# A nanobody against the strand edge and helix of HypA

The target is the hydrogenase maturation factor HypA from Coriobacteriaceae, and the site is a β-strand lying beside the end of a helix. It mixes backbone groups that need hydrogen-bond partners with nonpolar side chains and charged glutamates. The chemical problem is to cover this surface while compensating the polar groups for the water they lose.

Target sequence: MHELGIVSGILETVTAAAREAGASRVVAVSLRIGDLREVVPESLDFAWEVLTEEDPITCGCKLEVEEVHPRSRCLACGEEFDHDRFHVRCPACGGRDTHLLRGRELDLVSMEVES

Starting nanobody: QVQLVESGGGLVQPGGSLRLSCAASGFSISSSEIKALGWFRQAPGQGLEAVAAIQTPYDIIYYADSVKGRFTISRDNSKNTLYLQMNSLRAEDTAVYYCAAGGSRNILLPEPYDYWGQGTLVTVSS

Modelled complex:
């Protein structure tokens, strides 16, 4: 499952960061995830619940996710526009030669820890 | 010359609020060499207790159990200042509060912190 691999990688990073901070528990994690990562929210929540319960350091840890909608710039006319995953065409000129400005994020924004 | 200067302490009634400020000079709190920013406190006859801390550049945030939901740590890099917003103050919050900064990623213990302020007294009394 795609989301299982994503959560596993995040939790590896989160647990390492918590140990470096001198903490023994992680109680909350905030992520920013772009729509172009194609993450299914229900699958992400399920993977999060399963994997956080396996480790005392993360058990009960809450997840907050900020969604980032795709936005691009047309290389033909310079128009910036929001779009979905499938329809990347400049609304001003119809051009398809575009540069992605956002929508592929997979960022750890912050986390809260306990001693 | 490196310096941290706390301000905003004083006398306040239970249930009141105070905002502590910690102005840094001689270094930038956003420098890549600073990895920990924290508030510690010491009540009379007690040891030094970590109250709240941030590990940078990610915001890995710690709050002591006794202050969760009441205190908020924050920073303003443009003003080179660390803050502690203290709400719903209680008599047991009475202490000298110290600002600290360090190059270690350990945010919970006082020993890894390299720079310390003089402290500001907070008294919570009816």

All the structures and changes in binding described here come from computation, not experiment. Residues are numbered sequentially along each chain, without an antibody numbering scheme. Every substitution is in the binder, and each round is built on the running best and compared with it.

At the start, the binder's CDR2 pairs backbone to backbone with target Met111 and Val113. CDR3 meets the helix end around target Glu20 and Ala21, and the binder's framework Lys68 forms a salt bridge with target Glu114.

## The paired strand

Round 1 makes Ile61Leu, at a CDR2 residue whose backbone hydrogen-bonds to target Met111 and Val113. The variant is expected to bind about as well as the starting design, so Ile61 stays. Leucine makes the same bonds, and an interaction through the main chain probably has little reason to distinguish these isomers.

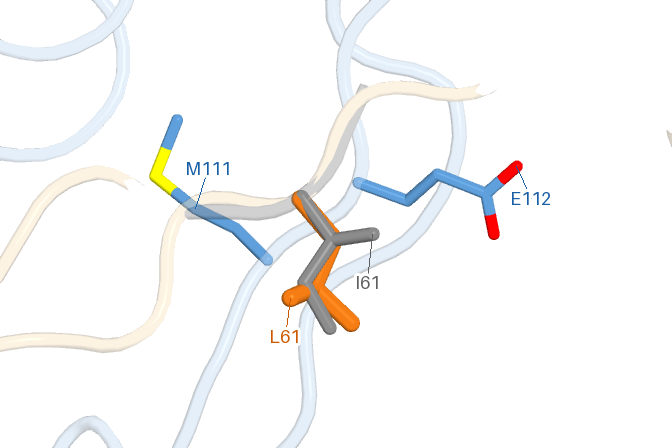
Ile61Leu beside target Met111 and Glu112, with the old side chain in gray, the new one in orange and target residues in blue. The close-ups each come from a single predicted structure, whose polar contacts are dashed; the text goes by what most predictions agree on, which may be fewer bonds.

## CDR3 at the end of the helix

Round 2 tries Leu108Phe. The binder's leucine rests against target Gly22 and Ala23, just past the helix, and against target Ser115. Predicted binding is essentially unchanged, and leucine is retained. The ring keeps those contacts and reaches target Val113, but binder Asn106 and Ile107 lose their backbone bonds to the helix, and Ile107 its packing there. The gain and the losses may cancel.

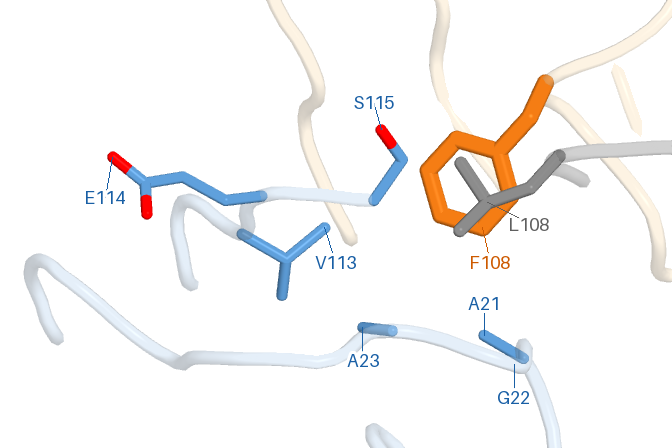
Leu108Phe among target Ala21, Gly22, Ala23, Val113 and Ser115.

In round 3, Leu108Ser puts a small polar residue at the same spot against target Gly22, Ala23 and Ser115. This is expected to be a far weaker binder and is dropped. No reliable model of the complex emerges, so there are no new contacts to inspect, but the loss of leucine's nonpolar surface is a plausible cause.

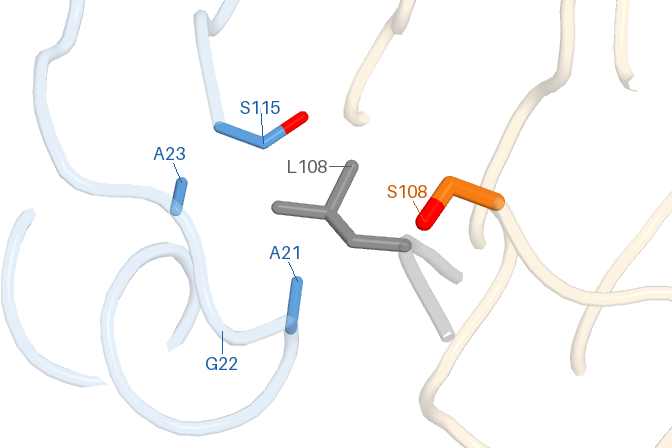
Leu108Ser with target Ala21, Gly22, Ala23 and Ser115.

Round 4 replaces that same leucine through Leu108Tyr. The prediction is a weaker binder, which leaves the starting design as the running best. The variant's placement on the target is uncertain. Since phenylalanine is tolerated, the added hydroxyl may be hard to accommodate in this particular design.

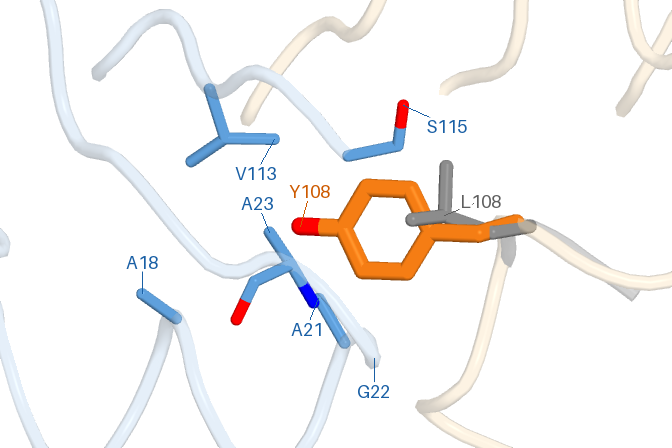
Leu108Tyr, laid onto the earlier design's pose, near target Ala21, Gly22, Ala23, Val113 and Ser115.

## CDR2 along the strand edge

Round 5 introduces Asp59Met, where the aspartate's contact is a backbone hydrogen bond to target Met111. The result is expected to be a stronger binder and becomes the running best. Methionine keeps the bond and lies against target Ser110, while binder Tyr58 gains contact with target Ala17 and binder Ile60 with target Ala21. A flexible nonpolar chain probably suits this spot better than a carboxylate, which is costly to shield from water.

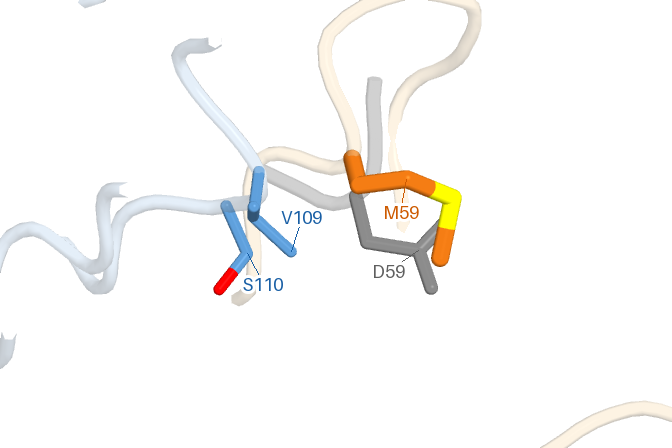
Asp59Met next to target Val109 and Ser110.

Round 6 combines Gln55Leu + Met59Gly. The glutamine only grazes target Ala17, Glu20 and Ala21, while the methionine covers target Ser110 and bonds to target Met111. A much weaker binder is expected, and neither substitution is kept. The complex cannot be modelled with confidence. Lost packing, a looser backbone and a nonpolar group near a glutamate could all contribute, and this round cannot separate them.

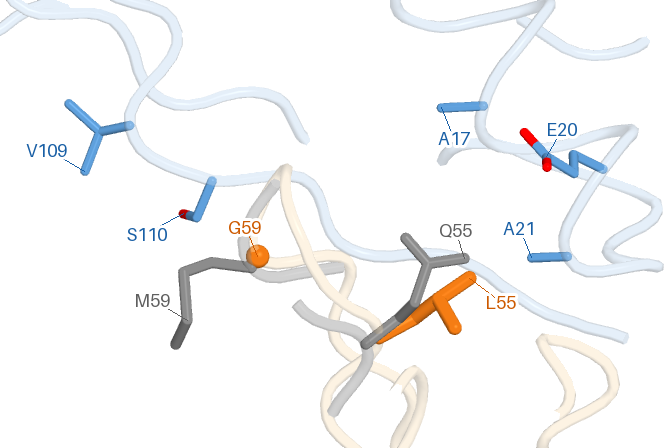
Gln55Leu + Met59Gly with target Ala17, Glu20, Ala21, Val109 and Ser110.

Tyr62Ile, in round 7, replaces a ring lying along target Val113, Glu114 and Ser115. The variant is expected to be neither stronger nor weaker, so tyrosine remains. Isoleucine touches the same residues, suggesting that the ring is dispensable. Elsewhere, target Ala21 loses its packing with binder Ile60 and its backbone bond with binder Ile107, perhaps offset by relief of the repulsion between binder Asp65 and target Glu114.

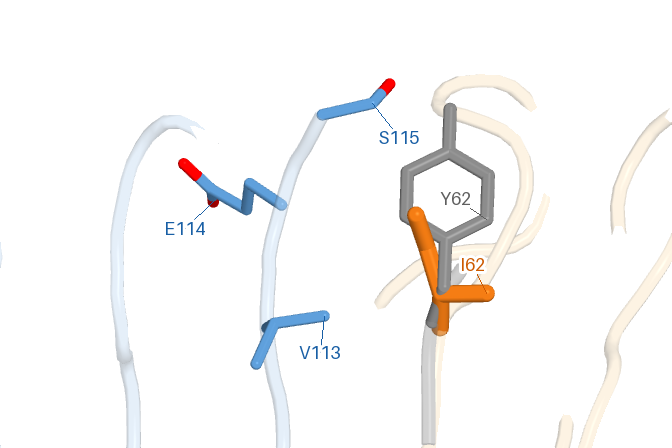
Tyr62Ile alongside target Val113, Glu114 and Ser115.

Round 8 makes Met59Gly alone, removing the side chain that covers target Ser110. Glycine is expected to give a weaker binder, and Met59 stays. The backbone bond to target Met111 survives and binder Leu108 gains contact with target Ala23, but the packing at position 59 is gone, which suggests that the methionine side chain itself contributes. The drop is smaller than in round 6, so Gln55Leu appears to do additional harm, at least alongside glycine.

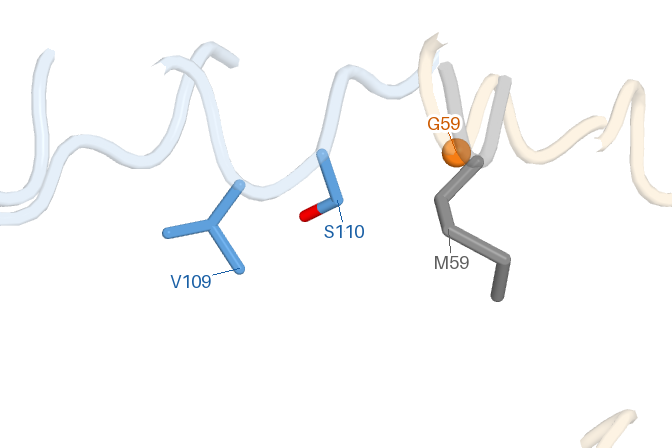
Met59Gly beside target Val109 and Ser110.

## The helix face and its junction with the strand

Round 9 pairs Arg105Phe + Ile107Trp in CDR3. The arginine lies against target Glu20 and forms a salt bridge with it, and the isoleucine meets target Ala21 through packing and a backbone bond. Expected binding stays about level, and the pair is not adopted. Phenylalanine only brushes the helix, whereas tryptophan hydrogen-bonds to the backbone of target Ala21 and contacts both that residue and target Val113. Binder Ile60 and Lys68 lose some packing, and binder Asp65 no longer sits close to target Glu114. The larger tryptophan surface may make up for the lost salt bridge.

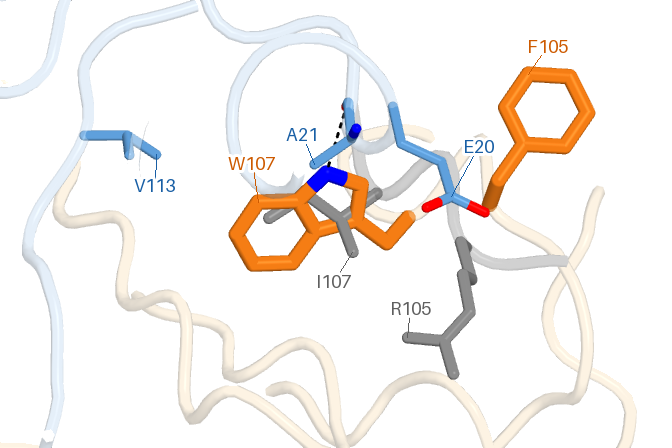
Arg105Phe + Ile107Trp with target Glu20, Ala21 and Val113.

Round 10 tests Ile60Leu. This isoleucine spans helix and strand, touching target Ala17, Ala21, Met111 and Val113. The leucine variant is expected to be a stronger binder and is carried forward. It keeps those contacts and adds target Ala18, while binder Gln55 gains a hydrogen bond to the backbone of target Ala17. The isomers are the same size, so the benefit probably comes from shape and from how the neighbouring residues settle.

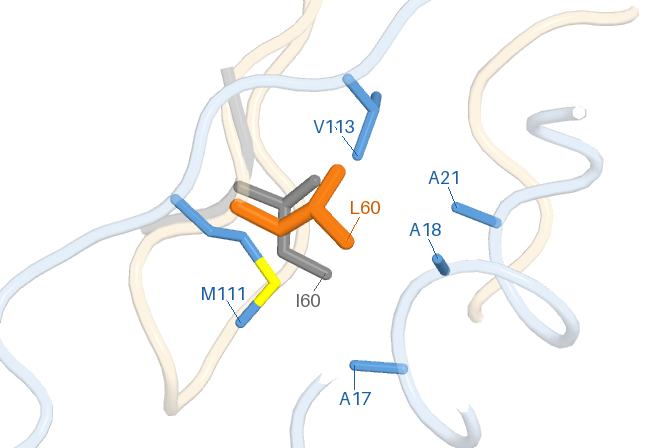
Ile60Leu among target Ala17, Ala18, Ala21, Met111 and Val113.

Round 11 brings in Gln55Arg + Ile61Lys. The glutamine now touches and hydrogen-bonds to target Ala17, and the isoleucine pairs with target Met111 and Val113. Together the substitutions are expected to make a stronger binder, which takes over as the running best. Arg55 forms a salt bridge with target Glu20 and leans on target Ala21, while Lys61 preserves the strand pairing. A backbone bond to target Met111 passes from binder Met59 to Tyr58, and binder Leu60 leaves target Ala18. The salt bridge is an attractive explanation, but either positive charge could help near this acidic surface.

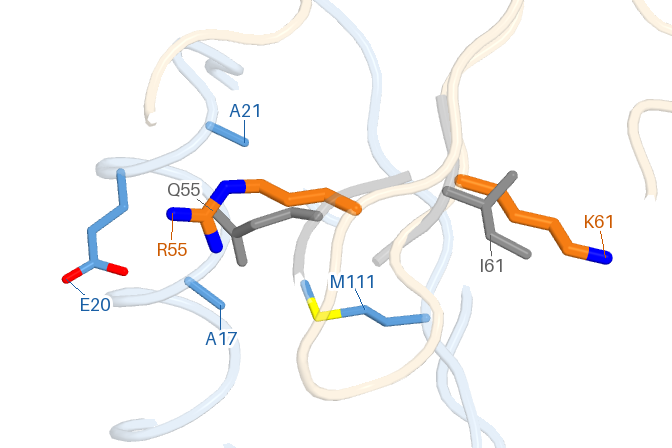
Gln55Arg + Ile61Lys with target Ala17, Glu20, Ala21 and Met111.

In round 12, Arg55Asn + Lys61Ile replaces the arginine bridging to target Glu20 and the lysine paired with the target strand. This variant is expected to be a weaker binder and is set aside. Asn55 makes only glancing contact with target Ala21, and Ile61 keeps the backbone bonds. The bond to target Met111 returns from binder Tyr58 to Met59, and binder Asn106 gains contact with target Ala21. The missing salt bridge is the likeliest cause, although the lysine's charge disappears too.

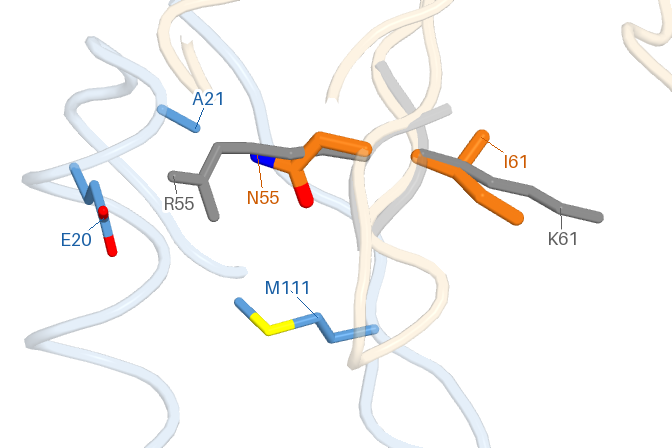
Arg55Asn + Lys61Ile near target Glu20, Ala21 and Met111.

Round 13 applies Met59Asp + Lys61Ile, restoring the starting residues where methionine touches target Ser110 and lysine pairs with target Met111 and Val113. The expectation is a far weaker binder, so the running best stands. No dependable bound arrangement is found. Rounds 12 and 13 share Lys61Ile, so the steeper fall here suggests that aspartate at 59 costs more than asparagine at 55.

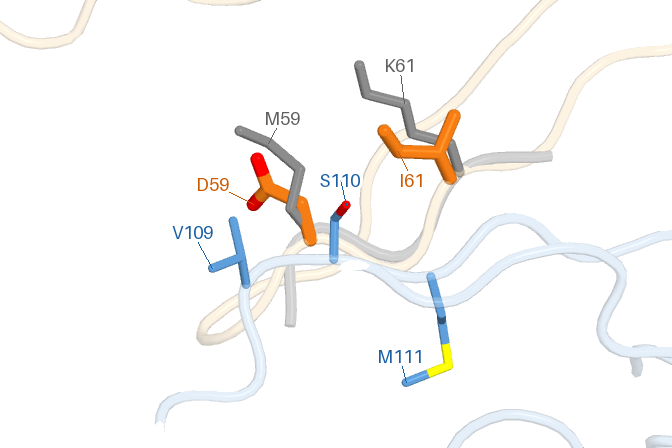
Met59Asp + Lys61Ile along target Val109, Ser110 and Met111.

Round 14 makes Leu60Val, shortening a side chain that touches target Ala17, Ala21, Met111 and Val113. Valine is expected to yield a stronger binder and joins the running best. It contacts only target Met111 and Val113. Binder Met59 regains its backbone bond to target Met111, while binder Tyr58 loses its bond and packing there. The contacts alone do not explain the gain. Valine favors strand conformations, but so does isoleucine, so its smaller size may also matter now that Arg55 and Lys61 are present.

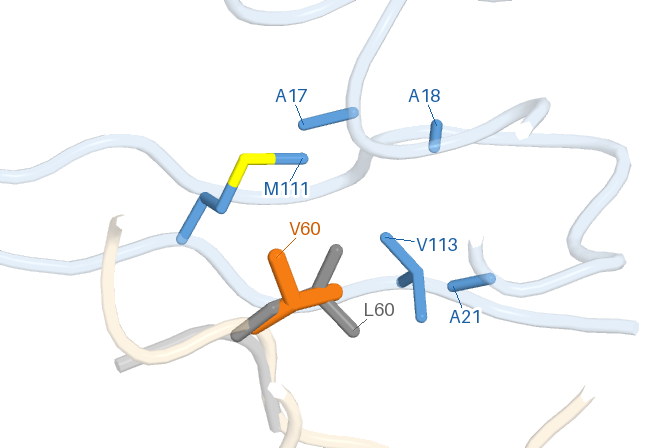
Leu60Val with target Ala17, Ala18, Ala21, Met111 and Val113.

## The helix tip and adjoining loop

Round 15 tries Leu108Tyr on the present running best, in which the binder's leucine touches only target Ser115. No appreciable change in binding is expected, and leucine stays. Tyrosine keeps that contact, rests on target Gly22 and hydrogen-bonds to its backbone. The same substitution is predicted to weaken binding in round 4, so the intervening CDR2 changes may position CDR3 where the hydroxyl can find a partner.

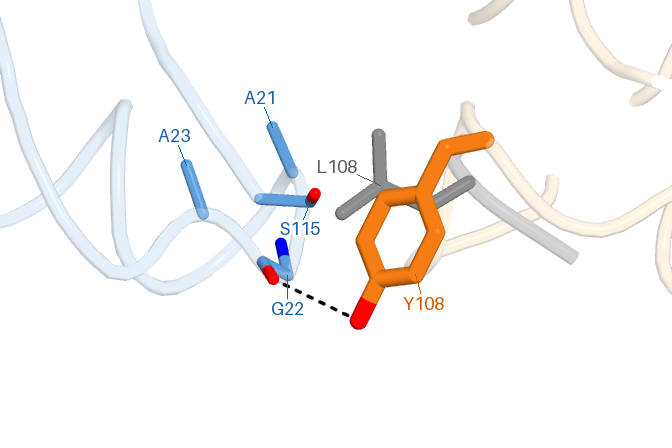
Leu108Tyr beside target Ala21, Gly22, Ala23 and Ser115.

Round 16 tests Arg55His, where the arginine lies against target Glu20 and Ala21 and forms a salt bridge with the glutamate. The histidine variant is expected to be a weaker binder, so arginine is kept. Histidine still touches both residues, and binder Asn106 gains a backbone bond to target Glu20, but the salt bridge is lost. Histidine is shorter and mostly neutral, making this the cleanest sign that charge and reach matter at position 55.

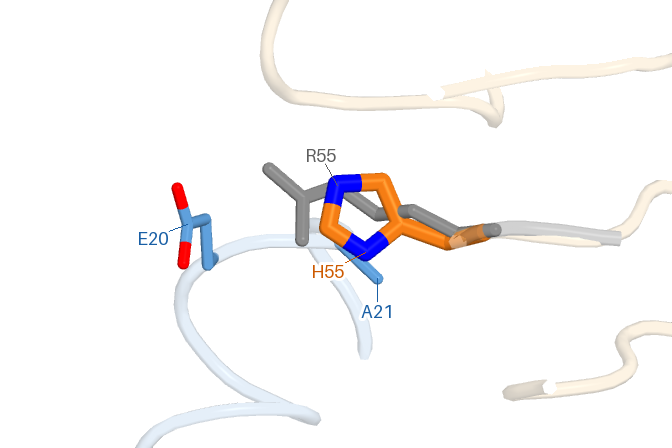
Arg55His next to target Glu20 and Ala21.

## The interface as a whole

The best design overall comes from round 14 and carries Gln55Arg + Asp59Met + Ile60Val + Ile61Lys, all in CDR2. It is expected to be a far stronger binder than the starting nanobody, and its interface is modelled with confidence.

Final sequence: QVQLVESGGGLVQPGGSLRLSCAASGFSISSSEIKALGWFRQAPGQGLEAVAAIRTPYMVKYYADSVKGRFTISRDNSKNTLYLQMNSLRAEDTAVYYCAAGGSRNILLPEPYDYWGQGTLVTVSS

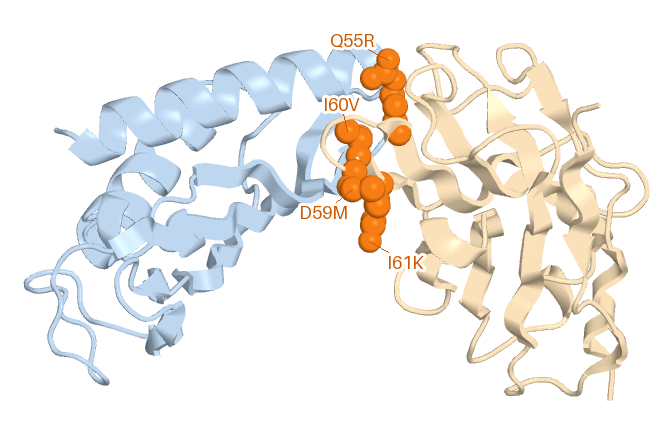
The final complex, with the target in pale blue, the binder in pale orange and side chains that differ from the start as orange spheres.

The predictions favor a binder whose backbone at positions 59 and 61 pairs with target Met111 and Val113. Around that pairing, they prefer methionine at 59 over target Ser110, a compact aliphatic residue at 60 against the strand, and a long, positive side chain at 55 that reaches target Glu20. Lysine fits at 61, although its own contribution is never isolated.

At the margins, binder Tyr58 rests on the target's Thr13 and Leu108, binder Lys68 bridges to target Glu114, and binder Ile107 holds target Ala21. The binder's own position 108 is best left sizeable and nonpolar, with tyrosine tolerated only in some settings. Aromatic substitutions in CDR3 bring no predicted gain. The choices to avoid, on these predictions, are serine at binder position 108, aspartate or glycine at 59, and shorter, uncharged residues in place of Arg55.